Mutating a minibinder against an amidohydrolase

The target is an amidohydrolase from Desulfobacterales, or possibly one domain of it.

Target sequence: MPIIVIDSHYPPSINQDVLTTWLGAMEKYPRPEDLFKTLIQSAVSSNYDGLRVFSAFQTNPGKYEEAAAYFTKFMTSFFHIEDYYYEMSTWATIEEAMESIGAKMPERS

Starting binder sequence: HESAEERRRRRSKAILDELIAAGQSKGYEALVAAIEAIFEKYRVTREDEDYEIIAYFAYILLVAFLKRHQ

In silico complex, binder last:
């Protein structure tokens, strides 16, 4: 069950537009009930260049393509905002990574 | 006849709308006071299911204000 990460970066001057757009996007593309589990909702960092917002979602079994399609559509809401940048990436869990090399994580109690 | 989830979504939207509007405050102290008043008005607590997103909006509005005025 891959993890989808959305990592964004933008200047503080457009924060109102970003938040307004995010709220509108949630109304237009409500979070689906059965595609993924939210691991990190909007972790925040700031630096000399602006604001950085990081989110992570673990896709449910067999739901990666649908989850990725959902986030792709959701992020189109932000295409009009100049100076807003994001990257969507896909990450394996440690269990998936070990399985890909023929290993399994030890069961725990 | 509104489900518990529908009530929660409606409340969270109202809170987030008010927070966005508060982001237009003219001073940092005014922004802090507006955010605190919103938290009081809606009785926002750490037990709220949507607490993380509400806190995120509040925090990033404050940080964005400070960075615009440095």
């Amino acid at each position: 069950m891959p993890i989808i990460v959305i990592d964004s970066h933008y200047p503080p001057s457009i924060n109102q537009d970003v938040l307004t757009t995010w709220l509108g996007a949630m109304e237009k593309y409500p979070r689906p009930e059965d595609l993924f589990k939210t691991l990190i909702q909007s972790a925040v960092s700031s630096n000399y260049d602006g604001l950085r917002v990081f989110s992570a979602f673990q896709t449910n079994p067999g739901k990666y393509e649908e989850a990725a399609a959902y986030f792709t559509k959701f992020m189109t809401s932000f295409f009009h905002i100049e100076d807003y940048y994001y990257e969507m990436s896909t990450w394996a869990t440690i269990e998936e990574a070990m399985e890909s090399i023929g290993a399994k994580m030890p069961e725990r109690s | 006849h509104e489900s518990a989830e529908e009530r929660r979504r409606r409340r969270s939207k109202a809170i987030l709308d008010e927070l966005i509007a508060a982001g237009q405050s003219k001073g940092y102290e005014a922004l802090v006071a507006a955010i605190e008043a919103i938290f009081e008005k809606y009785r926002v607590t750490r037990e709220d299911e949507d607490y993380e997103i509400i806190a995120y909006f509040a925090y990033i509005l404050l940080v964005a204000f400070l960075k615009r005025h440095q």

All structures and binding effects described here are computed, not measured.

Upon the mutation F57Y, the complex with the target is predicted to form far less readily. In the starting design, Phe57 on the binder's third helix rests against the target's Leu19 and Trp22. Tyrosine adds only a hydroxyl, yet the mutant cannot be placed on the target with confidence. A likely reason is the cost of burying a polar group among hydrophobic side chains. The starting design stays.

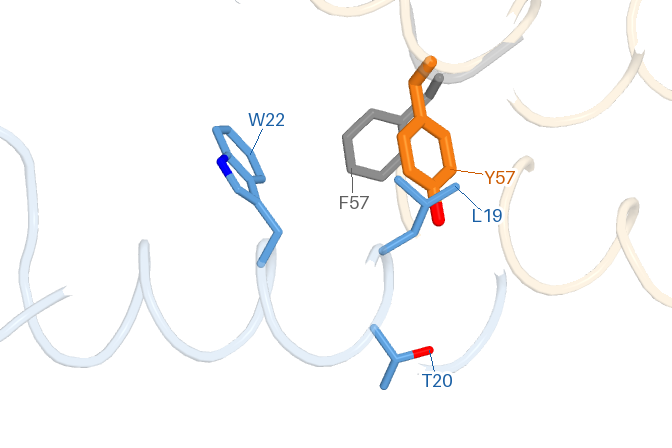
F57Y, overlaid on the earlier design's pose near target Leu19, Thr20 and Trp22, with the old side chain gray, the new one orange and target residues blue. The close-ups each come from a single predicted structure, whose polar contacts are dashed; only those that persist from model to model count as bonds in the text.

Let's talk about E5N with I53N. The pair is predicted to hurt binding. On the binder's first helix, Glu5 lies near the target's Glu33, so removing its charge should, if anything, ease a repulsion. On the third helix, Ile53 touches the target's Trp22 and Gln41, and asparagine would offer them less nonpolar surface. That makes I53N the likelier culprit, though neither mutation is tested alone and the mutant has no reliable modelled position. Both are dropped.

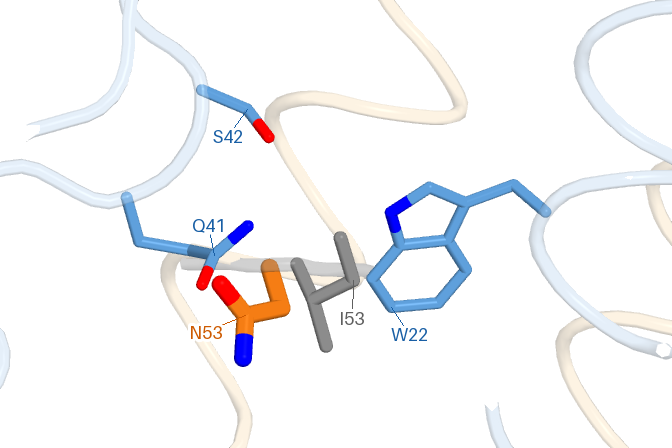
I53N, overlaid on the earlier design's pose, with target Trp22, Gln41 and Ser42.

According to the structural model, combining L16N, F57M and I60Q decreases binding. In the starting design, binder Leu16 meets target Leu23, binder Phe57 meets target Leu19 and Trp22, and binder Ile60 sits among target Asn15, Leu19, Val44 and Leu51. Two of these hydrophobic side chains become polar amides and the other loses its ring, which plausibly suits this greasy surface poorly. The new contacts are uncertain, and the mutant is set aside.

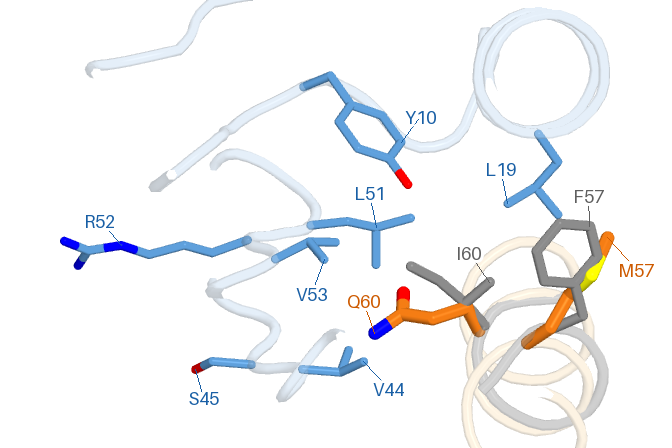
I60Q and F57M, overlaid on the earlier design's pose, with target residues including Leu19, Val44 and Leu51.

In the mutant carrying F57M, Y59W and K67I, predicted recognition of the target is poorer than in the starting design. All three positions lie on the third helix. Besides losing the Phe57 ring, the binder enlarges Tyr59, which leans on target Val44, and gives up Lys67, which touches target Pro12 and Gly50 and hydrogen bonds to the backbone of target Asn47. An isoleucine side chain cannot make that bond. With no dependable structure, the loss cannot be divided among the mutations, and none is kept.

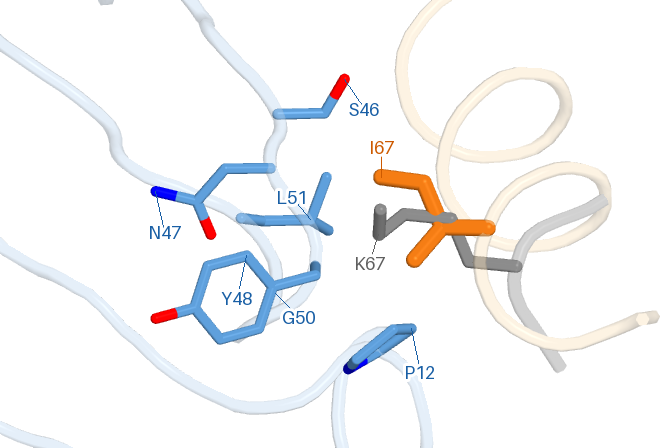
K67I with target residues including Pro12, Asn47 and Gly50.

The K13F mutant is predicted to bind far more tightly than the starting design. Lys13, on the binder's first helix, forms a salt bridge with target Glu27. Phenylalanine gives up the charge pairing but still lies against Glu27, and it also reaches the target's Leu23 and Met26. Covering these hydrophobic residues is probably worth more than a salt bridge that competes with water. Elsewhere, binder Glu52 now meets target Gln41, while binder Ile60 and Ala64 lose contact with target Asn15 and Pro12, respectively. K13F is carried forward in the best design so far.

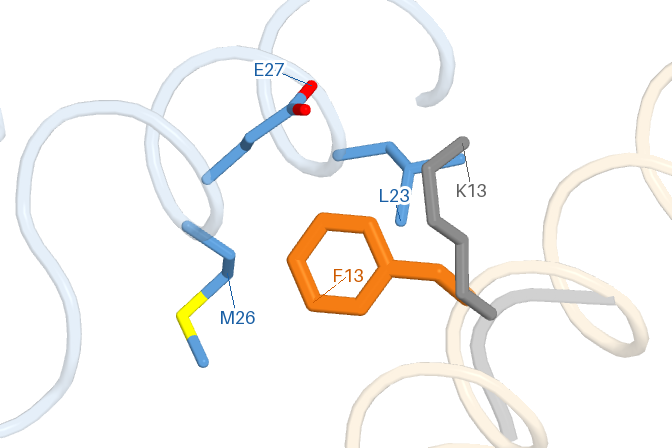
K13F with target Leu23, Met26 and Glu27.

Upon adding G23A, the complex is expected to form much less readily. Gly23, on the binder's first helix, only grazes target Gln16. Alanine makes fuller contact with it, and the binder's Ile20 and Gln24 gain contacts with the same residue. These gains do not explain the loss, and they show that more contact need not mean a better design. Glycine stays.

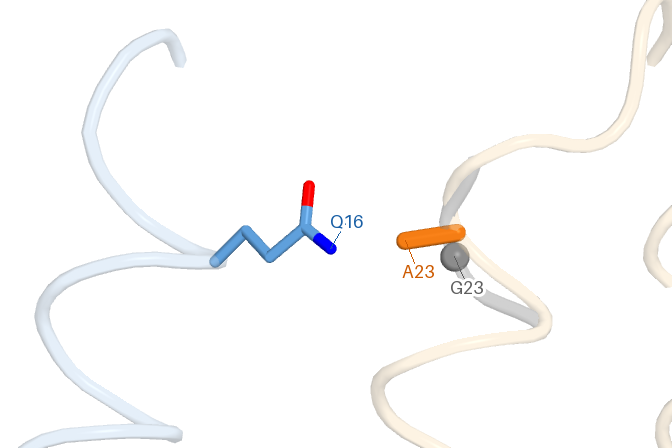
G23A with target Gln16.

Consider I60E, which is predicted to hurt binding badly. In the best design so far, binder Ile60 nestles among the target's Leu19, Val44 and Leu51. Glutamate would have to shed water to enter this patch, and none of those side chains can offset its charge. That may be why the mutant finds no convincing fit on the target. It is discarded.

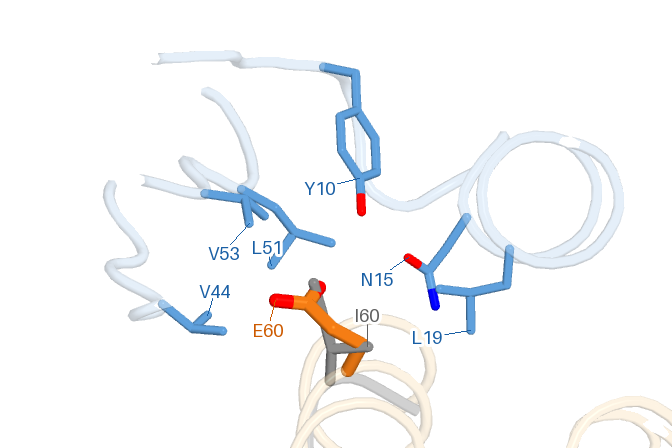
I60E, overlaid on the earlier design's pose, with target residues including Leu19, Val44 and Leu51.

According to the model, F13V with R68K greatly decreases binding. Valine is probably too short to span the target's Leu23, Met26 and Glu27 as binder Phe13 does. Lysine keeps the charge of binder Arg68, which lies against the target's Pro12 and Ser13, but lacks its broad, flat tip. The mutant's placement is uncertain and either mutation could contribute. Neither is retained.

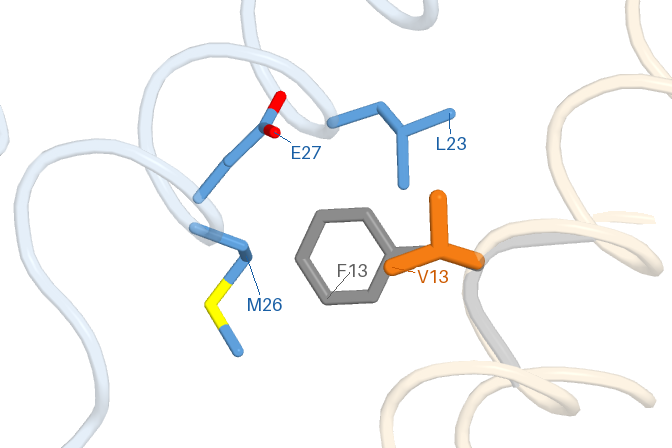
F13V, overlaid on the earlier design's pose, with target Leu23, Met26 and Glu27.

In the F13L mutant, computed recognition of the target is far poorer than in the best design so far. Leucine is hydrophobic but smaller than the ring that covers target Leu23, Met26 and Glu27, and no trustworthy complex emerges. In this version of the binder, hydrophobic character alone seems insufficient at position 13. Phenylalanine remains.

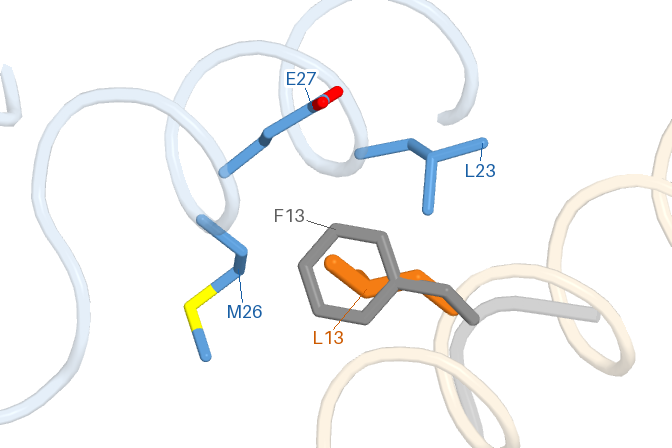
F13L with target Leu23, Met26 and Glu27.

The mutant with L61F, V63F and K67N is predicted to bind much less tightly than the best design so far. Along the binder's third helix, Phe61 keeps leucine's contact with target Leu19 and adds target Asn15 and Gln16. Binder Phe63 meets target Val44 and Ser46, whereas valine met target Leu51. Binder Asn67 still touches target Pro12 but trades target Gly50 for hydrogen bonds to Ser46 and the Asn47 backbone, and binder Arg68 loses target Ser13. Two bulky rings may change how the helix sits, but the contacts give no clear cause. All three mutations are dropped.

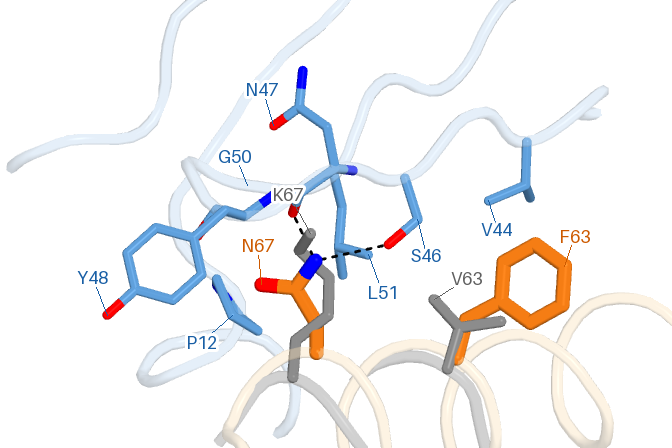
K67N and V63F with target residues including Pro12, Val44, Ser46, Asn47 and Leu51.

Upon I60Y, the modelled complex forms far less readily. Binder Tyr60 keeps isoleucine's contacts with target Val44 and Leu51, reaches target Arg52 and Val53, and makes backbone-mediated hydrogen bonds with target Asn15, Ser45 and Arg52. However, it no longer touches target Leu19. The large ring may fit awkwardly between the target's helix and strands, at a cost the new bonds do not repay. The mutation is not kept.

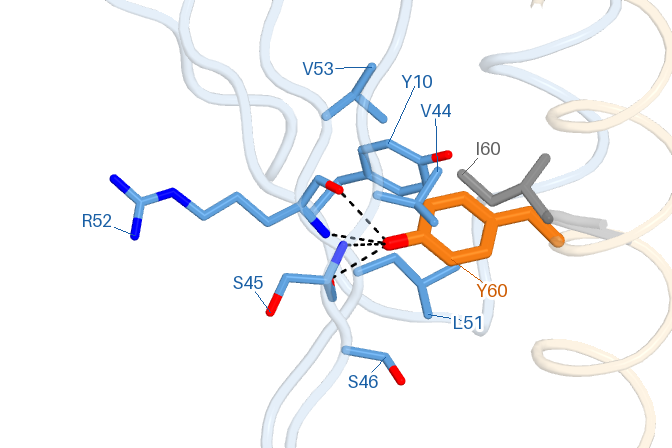
I60Y with target residues including Val44, Ser45, Leu51, Arg52 and Val53.

Let's turn to I20F, Y56M and L61K. Together they are predicted to hurt binding severely. The binder's Ile20, Tyr56 and Leu61 all converge on target Leu19, and Tyr56 also covers the target's Ser42, Val44 and Val53. Adding bulk, removing a ring and introducing a charge around one leucine could each disrupt the fit, but the mutant's structure is too uncertain to say which does. The best design so far still carries only K13F.

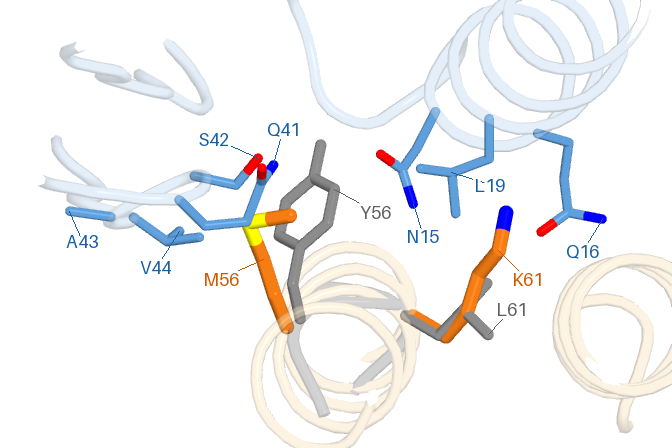
Y56M and L61K, overlaid on the earlier design's pose, with target residues including Leu19, Ser42 and Val44.

According to the structural model, L61Q with R68N increases binding. Binder Gln61 still touches target Leu19, as leucine did, and its amide adds hydrogen bonds to target Asn15 and Gln16. Where binder Arg68 simply rested on the target's Pro12 and Ser13, Asn68 hydrogen bonds to the backbone of both and stays against Pro12. Binder Tyr56 also gains contact with target Trp22. Neutral amides appear to suit this polar edge of the site, although neither can be credited separately. Both join K13F in the best design so far.

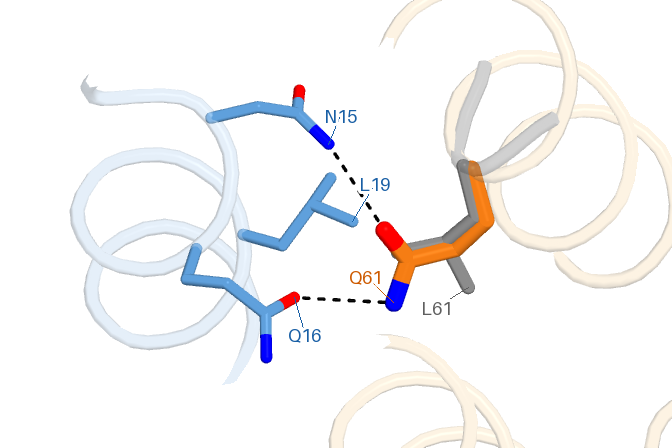
L61Q with target Asn15, Gln16 and Leu19.

In the E52V mutant, predicted recognition is poorer than in the best design so far. Position 52, on the binder's third helix, touches target Gln41 with either side chain. Farther away, binder Tyr56 loses target Trp22, and binder Lys67 moves its hydrogen bond from the backbone of target Tyr48 to that of Asn47. Valine is less comfortable in a helix than glutamate, so the harm may be indirect. Glutamate stays.

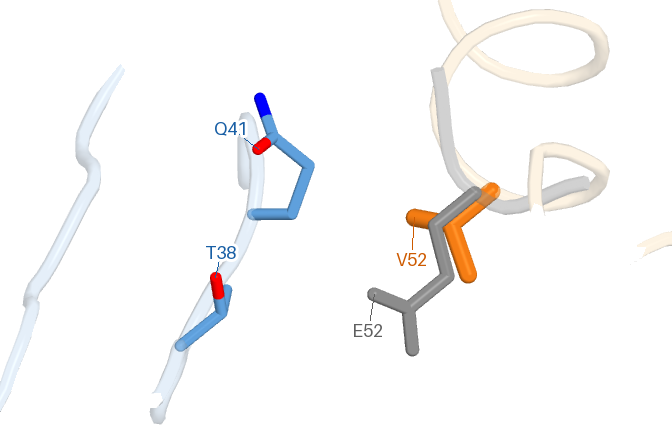
E52V with target Thr38 and Gln41.

The mutant with D17R, G27T and I60A is expected to bind more tightly than the best design so far. On the binder's first helix, Asp17 only brushes target Leu23, whereas Arg17 forms a salt bridge with target Glu27. Binder position 27, in a loop, makes no lasting contact before or after. Binder Ala60 gives up the target's Val44 and Leu51, keeps Leu19 and gains a backbone hydrogen bond to Asn15.

Other contacts appear too: binder Tyr56 hydrogen bonds to target Tyr10, binder Ala64 meets target Pro12, and binder Lys67 exchanges its bond to target Tyr48 for a salt bridge with target Asp49. The small alanine may let the helix settle while arginine supplies a complementary charge, but their shares are unknown. All three mutations are carried forward.

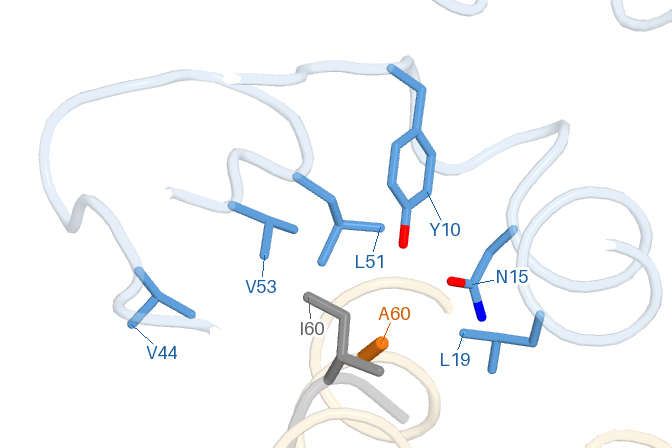
I60A with target residues including Tyr10, Asn15, Leu19, Val44 and Leu51.

Upon F13E with I53M, the complex is predicted to form less readily. Binder Met53 touches target Met26 and Gln41, just as isoleucine does at this stage. Binder Glu13 keeps only target Leu23 from phenylalanine's packing partners and puts a negative charge near target Glu27. The binder also loses a hydrogen bond from Arg9 to the backbone of target Met26, along with its Lys67 salt bridge. Repulsion and reduced coverage at position 13 are the likelier causes, though not isolated. Neither mutation is kept.

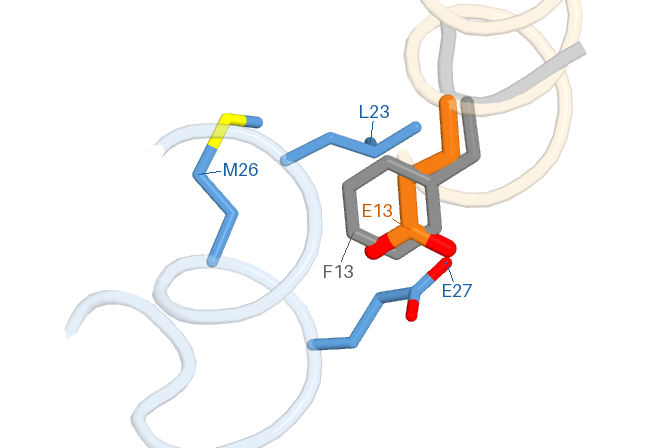
F13E with target Leu23, Met26 and Glu27.

Now take R17Y, F57Y and N68V, which together are predicted to hurt binding greatly. Binder Tyr17 touches target Leu23 but forfeits the salt bridge to target Glu27. Binder Tyr57 keeps target Leu19 and hydrogen bonds to the target backbone there and at Leu23, but leaves Trp22. Binder Val68 stays against target Pro12 without asparagine's hydrogen bonds, and the binder's Lys67 salt bridge also disappears. The result agrees with F57Y alone, although all three may contribute. The mutant is rejected.

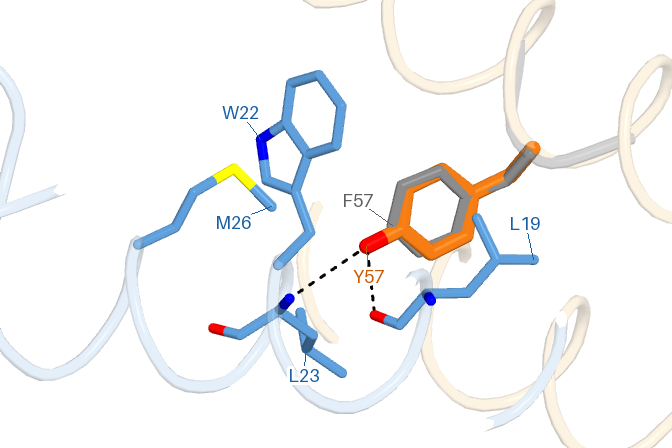
F57Y with target Leu19, Trp22, Leu23 and Met26.

According to the model, A4R with F13L leaves binding about the same. Position 4, on the binder's first helix, has no persistent target contact with either side chain, and binder Leu13 reaches the same target residues as phenylalanine: Leu23, Met26 and Glu27. Yet F13L alone was very damaging in an earlier background. The mutations added since may hold the binder well enough to tolerate a smaller side chain, though an effect of A4R cannot be excluded. With no clear gain, neither is adopted.

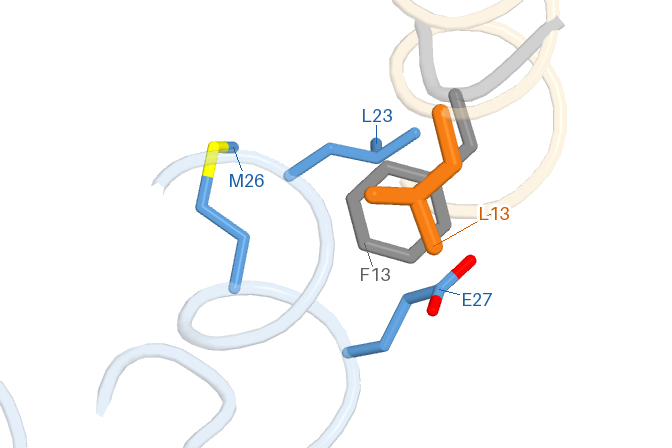
F13L with target Leu23, Met26 and Glu27.

The best design overall carries K13F, D17R, G27T, I60A, L61Q and R68N. It is predicted to bind far better than the starting design, and its interface is modelled with confidence.

Final binder sequence: HESAEERRRRRSFAILRELIAAGQSKTYEALVAAIEAIFEKYRVTREDEDYEIIAYFAYAQLVAFLKNHQ

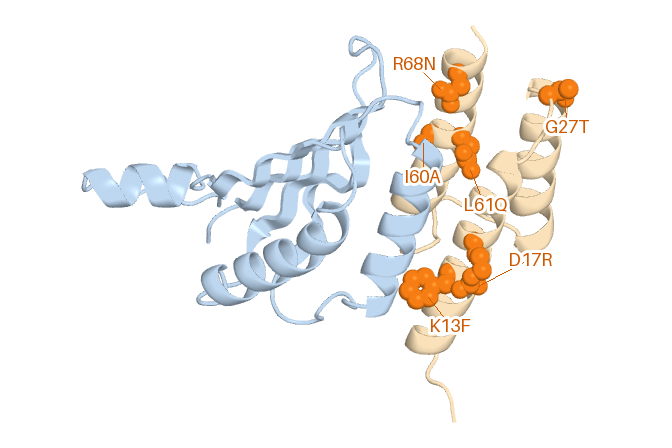
The whole final complex, with the target pale blue, the binder pale orange and side chains that differ from the start as orange spheres.

The predictions favor a binder that covers the target's Leu19, Trp22, Leu23 and Met26 with hydrophobic side chains. The binder's first helix supplies Phe13, Leu16 and Ile20, and its third supplies Ile53, Tyr56 and Phe57, with Tyr59 and Val63 extending the cover to target Val44 and Leu51. Phenylalanine is the most dependable choice tried at binder positions 13 and 57, while a small nonpolar side chain at 60 and glycine at 23 appear to suit the fit.

Around that center, the predictions favor polar partners, each tested only in combination: binder Arg17 and Lys67 opposite target Glu27 and Asp49, binder Gln61 beside target Asn15 and Gln16, and binder Asn68 against the target backbone at Pro12 and Ser13. In the binder, they argue against tyrosine at 57, glutamate or tyrosine at 60, alanine at 23 and valine at 52, and less directly against a negative charge at 13 or bulky rings at 61 and 63.